# Reading a minibinder interface on GlcNAc-PI de-N-acetylase

The target is GlcNAc-PI de-N-acetylase from Actinomycetes.

Target sequence: MPIDPPADPGGRVVVLSAHPDDEVLAVGGWLSEQTHREVVFVTATDGEASHPGSPTITPDELRARRPGELLAALRCLGFEQPDVRRLRLPDGGLDAARDELRRLVEPVLRDASLVLAPFAHDGHPDHDALGQVVAEVCPPTAVLWQMPIWTWAWTVPADQEWMASVRRLECTSRGRHRKRQAMAAFGTQVRALSPHPADTAVVDEALQRHASLAPEAVVA

Starting minibinder: MKKFTDRLFRVTTKDGKIYYVTSTFAINSDNILYFLVYDEDGKEYLGEVELKKSDIKSIELIKE

Predicted complex (target, then binder):
Amino acid sequence: MPIDPPADPGGRVVVLSAHPDDEVLAVGGWLSEQTHREVVFVTATDGEASHPGSPTITPDELRARRPGELLAALRCLGFEQPDVRRLRLPDGGLDAARDELRRLVEPVLRDASLVLAPFAHDGHPDHDALGQVVAEVCPPTAVLWQMPIWTWAWTVPADQEWMASVRRLECTSRGRHRKRQAMAAFGTQVRALSPHPADTAVVDEALQRHASLAPEAVVA
Amino acid sequence: MKKFTDRLFRVTTKDGKIYYVTSTFAINSDNILYFLVYDEDGKEYLGEVELKKSDIKSIELIKE
């Protein structure tokens, strides 16, 4: 039997990501068809630790550039003036900052109808921490969708209990095209910055291929 | 570093077909898995396949 689509109540959407690109990689195709809604994008970090040991780019330079890459990507999806809120917590430090995460996230969710957050067991410490905090504070009147990102890379392809809760998102071929264009806006993430091993593409060709071709899905 | 295609699996179907896939998969429905297919060494991308869970004999990790 096919998986029924997730419950979507309509109304105001809040999308929470640990790093600026996670939401586009996970659900960019679906997002491109939500431009008629009020959508608030929250990034917990600026993704400034994406190139550890890089001789080419510093965390301060990444902090300066990555928010602009996200804005450009969201415009490719059709959000003319996206509402993006940066929590400016340390990249790689969300687990240690759960109390502050809770304090900053809870007010943003108060009037949400639909909340998207990282899957609580995604397998990345920042994603796990944010996903778990959102699940704790999400209002009972809101619907929560959890976005697997690293789960697709690290999980054995069968016999996972959480897979029974997976719901497929629909998007048009136009939406998939816009997603591919949006992914290209993450210039620091989708290309190698130099031949140095610390400068390889973080969103490499294989991840780009997966994000472009695979059906989008959430745990709901 | 952190690559989506660091692991390679061999999927064997009940009718004897063999596919080499990374862990980068998706669920198209609760009974259908969507895979990106590679050559036996995991180096060349060959295309995609959708397989019913009921048609799969085994999924074996062959490279980490």

All structures here are predicted, and every verdict on binding is computed from them rather than measured.

## The second strand and nearby loops

What does Ile27Val do in the loop after the binder's second strand? Predicted binding stays about the same. Ile27 lies against the target's Met163 and Val166, whereas the shorter valine meets Pro215 in a shifted pose. Binder Glu50 gains a salt bridge to target Arg168, while binder Phe4, Thr24 and Phe25 give up some packing. These changes may offset one another, and the starting design remains the template, the best design so far on which each mutant is built.

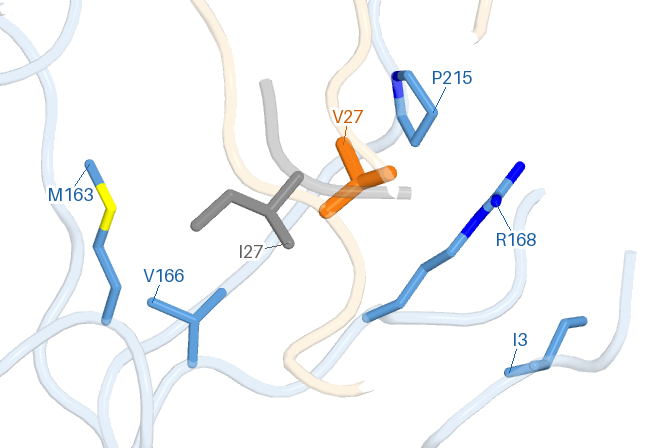
Ile27Val near target Met163, Val166 and Pro215, with the old side chain in gray, the new one in orange and target residues in blue. Here and below, any dashes link polar atoms that lie close in one sampled model; only those that persist from model to model count as bonds in the text.

How about Thr24Trp, within the strand itself? This mutation is predicted to strengthen binding. Threonine rests against the target's His210, but tryptophan lies among Trp152, Thr155, Val156, Pro157, Trp162 and Met163. It also hydrogen-bonds to the backbone of target Trp152 and Thr155, including a main-chain pairing with Trp152. A broad indole ring with a donor NH plausibly suits this largely nonpolar patch with accessible backbone groups. The mutant becomes the template.

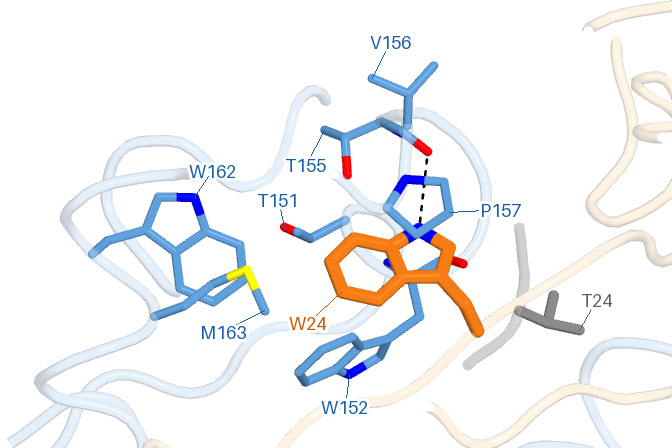
Thr24Trp with target Trp152, Thr155, Val156, Pro157, Trp162 and Met163.

What follows from Lys53Ala, in another binder loop? The mutation is predicted to be tolerated, with no real change. Lysine forms a salt bridge with the target's Asp159, and alanine makes no lasting contact. Charge pairs open to water often contribute little, which may be the case here. The template keeps Lys53.

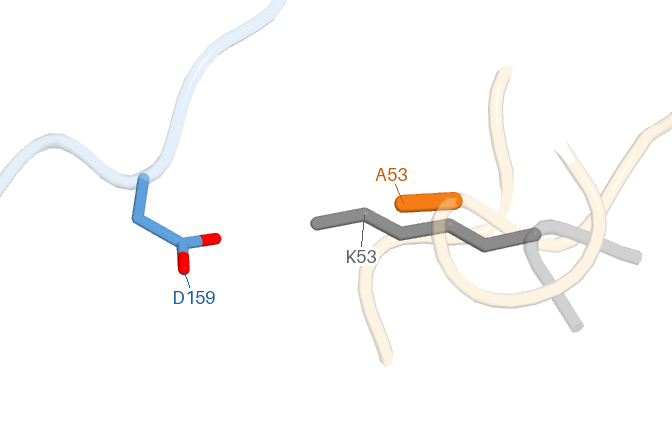
Lys53Ala beside target Asp159.

Suppose we combine Trp24Val + Ala26Leu + Asn28Asp? The result is a poorer predicted binder, and the template stands. Val24 only grazes the target's Trp152, losing the tryptophan's packing and hydrogen bonds. Leu26 reaches target Pro215, while Asp28 lacks the asparagine's hydrogen bond to the backbone of target Val166. Losing the indole is the likeliest cause, though this mutant cannot separate the three mutations.

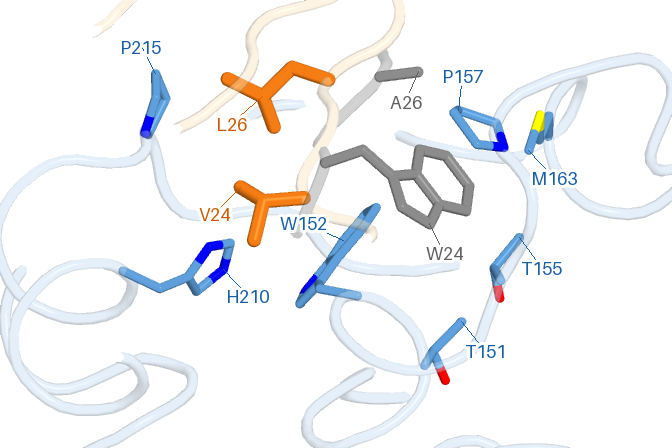
Trp24Val + Ala26Leu with target Trp152, Thr155, Pro157, Met163 and Pro215.

## Across the binder's sheet

What does the model make of Ser29Ala + Leu33Tyr + Tyr45Arg? It finds this mutant less likely to bind, so none of the mutations is kept. In the template, Ser29 brushes the target's N-terminus, third-strand Leu33 rests on target Pro157, and loop residue Tyr45 lies against target Arg209. The mutant cannot be placed with confidence, so there are no new contacts to read. An arginine facing Arg209 could be repelled, but that is conjecture.

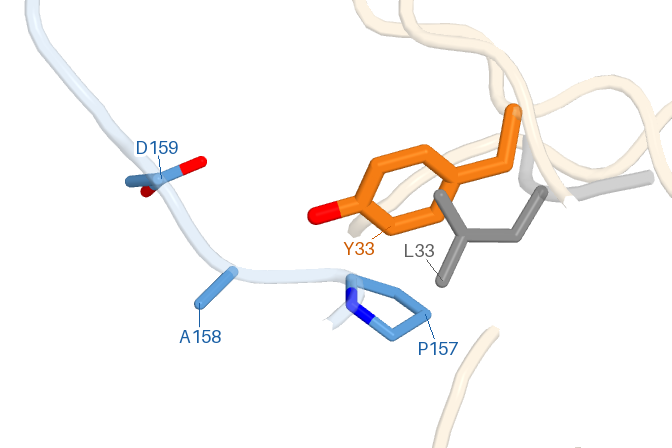
Leu33Tyr near target Pro157, Ala158 and Asp159.

And Trp24Thr + Leu36Phe + Glu48Asp, spread over three strands? Together they are predicted to weaken binding, and the template is unchanged. Again the model settles on no reliable pose. Threonine removes the indole, phenylalanine replaces a leucine lying against target Arg209 and His210, and aspartate shortens a side chain that hardly reaches target Leu213. The starting design does have a pose with Thr24, so the other two mutations may share the responsibility.

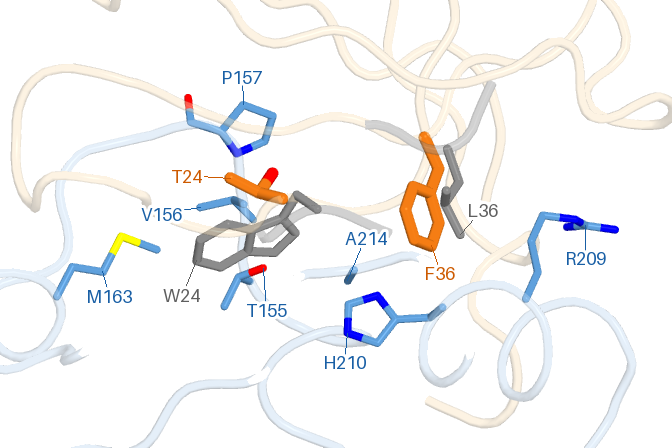
Trp24Thr + Leu36Phe with target Val156, Pro157, Met163, Arg209 and His210.

Where does Thr5Ser + Phe25Met + Ile27Met take us? This mutant is a far better predicted binder and becomes the template. In the binder's N-terminal loop, Thr5 packs against target Ala206, whereas Ser5 hydrogen-bonds to target Asp204 through both backbone and side chain. Met25 keeps the phenylalanine's contacts with target Trp152 and Pro215, exchanging Ala214 and Ala217 for His210. Residue 27 moves from target Ile3 to Arg168 and Pro215.

A small hydroxyl is a natural partner for a carboxylate, and flexible methionines can follow an uneven surface. Either could help, but the gain belongs to the set.

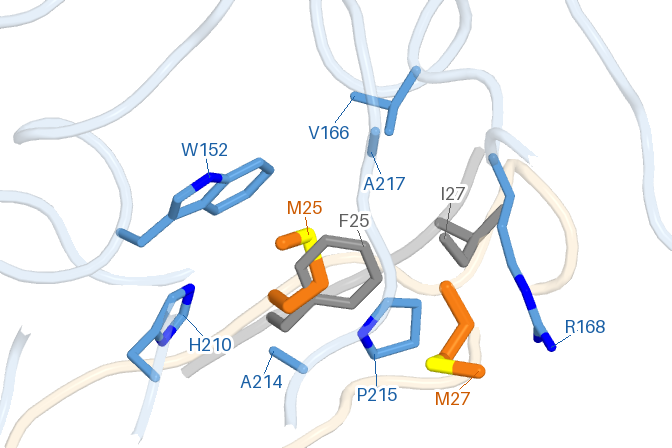
Phe25Met + Ile27Met with target Trp152, Arg168, His210 and Pro215.

What happens with Tyr34Ile on the third strand? By the model, binding becomes less likely. Tyrosine hydrogen-bonds to the backbone of target Leu213 and covers Ala214 and Pro215, while isoleucine retains only Pro215. Binder Leu36 also loses its contact with target Leu213. The site appears to favor a ring bearing a hydroxyl, so Tyr34 stays.

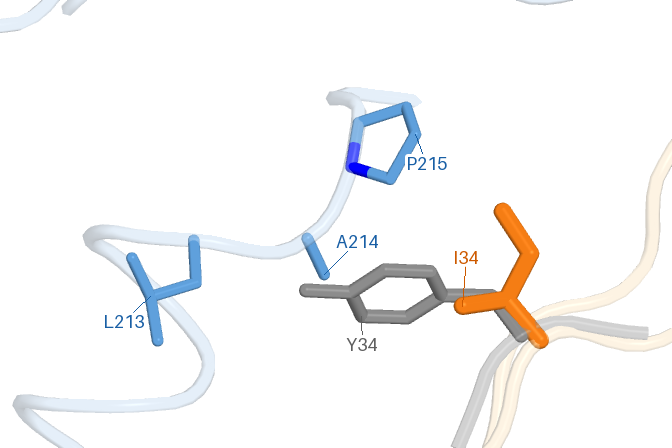
Tyr34Ile beside target Leu213, Ala214 and Pro215.

## The N-terminal loop and first strand

How does Phe4Arg + Phe9Tyr + Tyr45Trp compare with the template? It is predicted to be very damaging and is set aside. Phe4 nestles among the target's Trp150, Ala153, Ala206, Leu207 and His210, with its backbone hydrogen-bonded to Asp204. Arg4 leaves that pocket for target Trp154, and binder Lys3 and Ser5 lose hydrogen bonds too. Tyr9 and Trp45 keep their predecessors' partners, which points to position 4: a charged side chain is a poor match for a mostly nonpolar pocket.

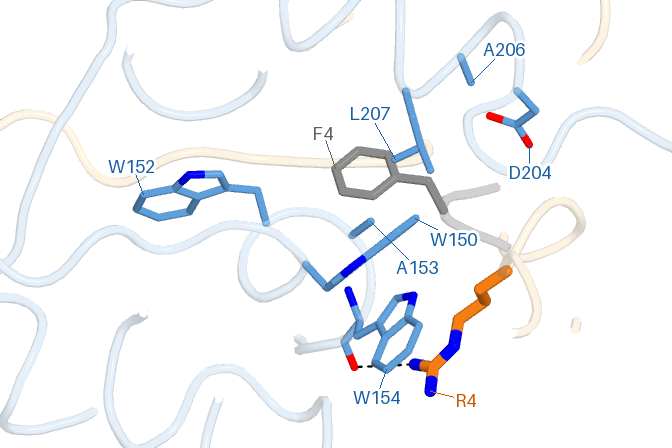
Phe4Arg with target Trp150, Ala153, Trp154, Asp204, Ala206 and Leu207.

What about Phe4Leu + Phe9Tyr + Tyr45Ile? Predicted binding again weakens sharply, and the template holds. Leu4 is nonpolar, yet it too leaves the pocket, merely skimming target Trp154 and Asp204. Binder Arg7 loses its hold on target Trp154, and Ile45 keeps target Arg209 but not Leu213. Size and shape therefore seem to matter at position 4, beyond hydrophobicity. Both mutants also carry Phe9Tyr, however, so its share remains unresolved.

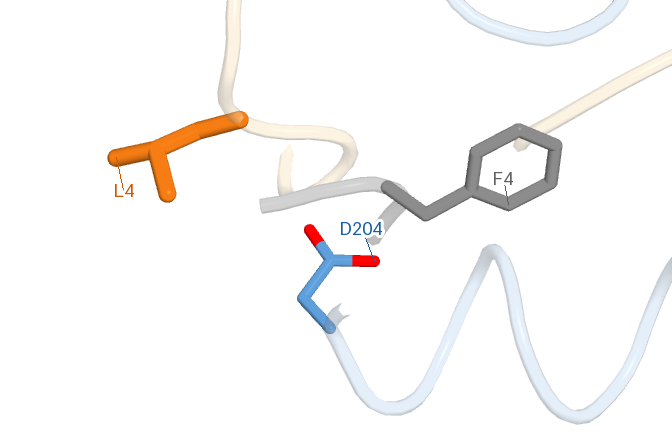
Phe4Leu near target Asp204, with the old binder laid onto the new pose.

What is the effect of Met1Ala + Lys3Tyr + Met27Ala? Predicted binding hardly moves, and the mutations are not adopted. Ala1 gives up the methionine's contact with target Pro52. Tyr3, like lysine, engages target Thr200 and Val202, but it trades a hydrogen bond to Ala201 for one to Trp154. Ala27 loses target Pro215 and only just reaches Arg168. Unless Tyr3 is compensating, neither binder Met1 nor Met27 contributes much.

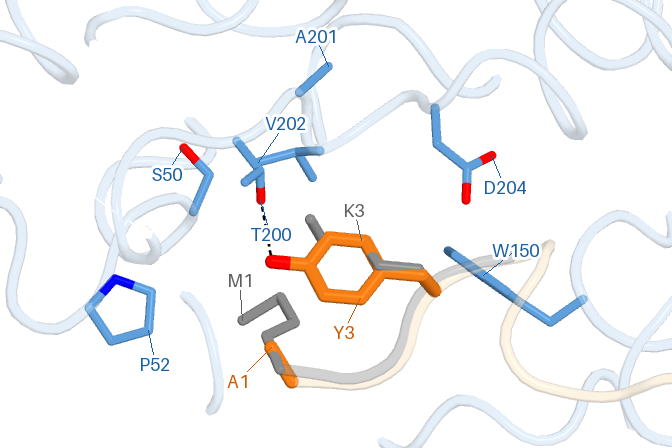
Lys3Tyr + Met1Ala with target Pro52, Thr200, Ala201 and Val202.

How does Phe9Trp + Val21Ile + Thr22Ile fare on the first two strands? The combination is predicted to be advantageous, and it becomes the template. Phe9 touches target Val156, while Trp9 spreads across Thr155, Val156 and Pro157 and hydrogen-bonds to the backbone of Ala153. Ile21 just reaches target Pro157, where valine had no persistent contact, and Ile22 turns a glancing contact with target Ala206 into packing. The indole's pairing of nonpolar area with a donor is an appealing explanation, though no mutant tests it alone.

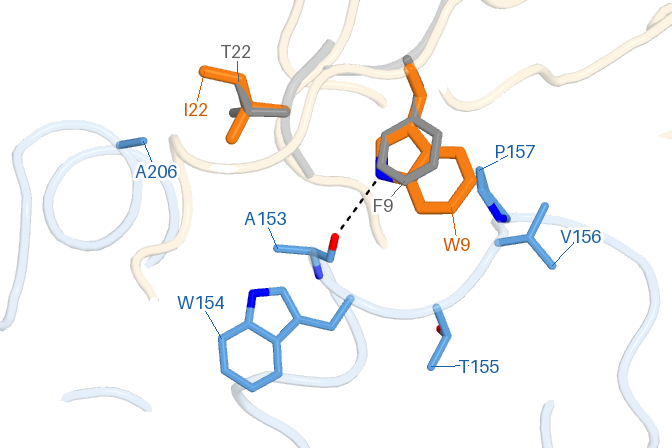
Phe9Trp + Thr22Ile with target Ala153, Thr155, Val156, Pro157 and Ala206.

## Around the rim and the pocket

What does Asn28Asp do on its own, in the loop after the second strand? It is predicted to be neutral, so Asn28 remains. In this template, asparagine only skirts target Pro2, Asp4 and Val166, and aspartate settles against target Ile3. This loosely engaged position seems to accept a charge. That fits the suspicion that Trp24Val caused the earlier loss, although the template has since changed.

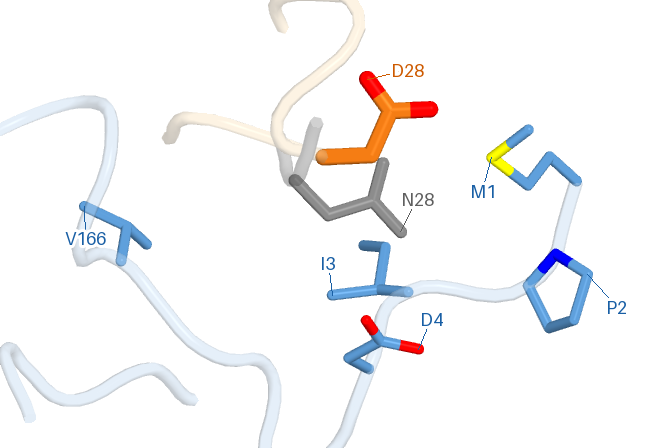
Asn28Asp near target Pro2, Ile3, Asp4 and Val166.

What should we expect from Phe4Ile + Ser5Arg + Tyr34Trp? The model rates it a poorer binder, and it is not carried forward. Ile4 stays in the pocket but loses target Ile149 and Trp150, along with the backbone hydrogen bond to Asp204. Arg5 gives up the serine's hydrogen bonds and scarcely meets target Asp204, despite their opposite charges. Trp34 covers more target residues than tyrosine but lacks its hydrogen bond to the Leu213 backbone. Any of these losses could matter, and the wider coverage evidently does not offset them.

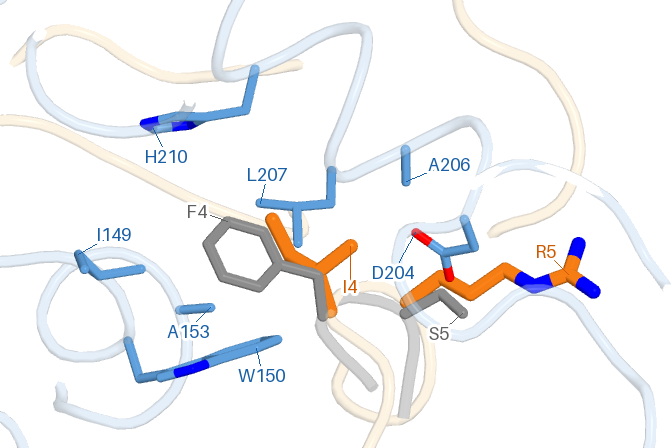
Phe4Ile + Ser5Arg with target Ile149, Trp150, Asp204, Ala206 and Leu207.

And what of Ala26Pro on the second strand? The mutation is predicted to be tolerated, without a gain, and the template keeps alanine. Proline preserves the packing against target Met163 and Val166 and adds Trp152, while binder Met25 loses target Glu216 and Ala217. Proline often disrupts strands, but this position apparently accommodates its compact ring.

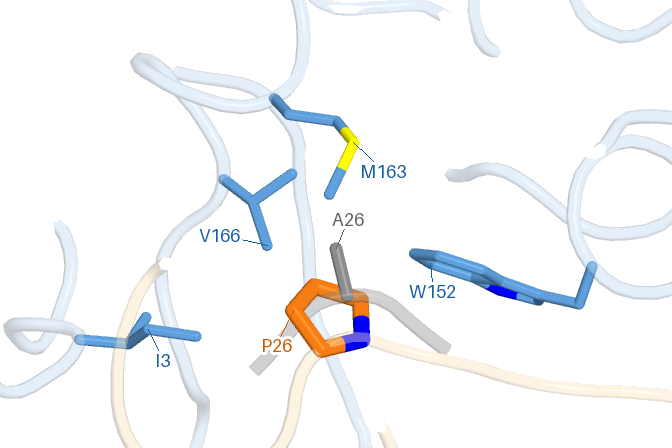
Ala26Pro with target Trp152, Met163 and Val166.

## What the target asks of a binder

The best design carries Thr5Ser + Phe9Trp + Val21Ile + Thr22Ile + Thr24Trp + Phe25Met + Ile27Met. It is a far better predicted binder than the starting design, and its interface is modelled with confidence.

Final sequence: MKKFSDRLWRVTTKDGKIYYIISWMAMNSDNILYFLVYDEDGKEYLGEVELKKSDIKSIELIKE

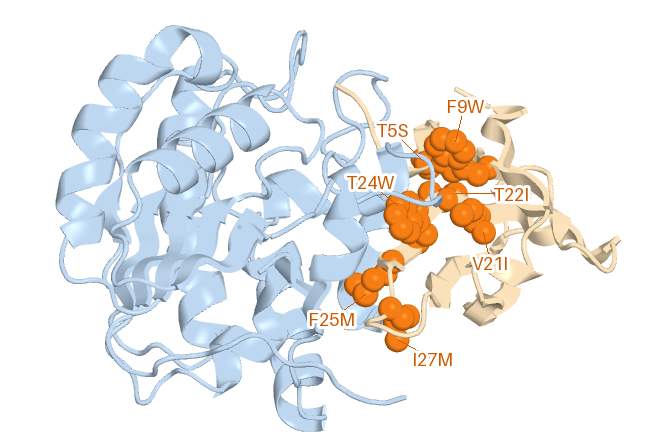
The final complex, with the target in pale blue, the binder in pale orange and side chains that differ from the start as orange spheres.

The predictions favor aromatic side chains fitted to particular sites. Binder Trp24 has the clearest support, covering the target's patch from Trp152 to Met163 while bonding to its backbone. Binder Tyr34 supplies both packing and a hydrogen bond at target Leu213 to Pro215. Binder Phe4 fills the pocket between target Trp150 and Leu207, and every mutant replacing it is a poorer predicted binder, though always with other mutations present.

Support for the surrounding binder positions comes from combinations. These favor a small hydroxyl at 5 facing target Asp204, an indole at 9 along target Thr155 to Pro157, and nonpolar side chains at 22 and 25. Binder positions 1, 3, 27, 28 and 53 appear more forgiving, and 26 accepts alanine or proline.

The predictions argue against shrinking binder residue 24, putting charged or aliphatic side chains at 4, and giving up the tyrosine at 34. Above all, they favor nonpolar packing joined to well-placed hydrogen bonds, especially to the target's backbone, over reliance on charge pairs at the rim.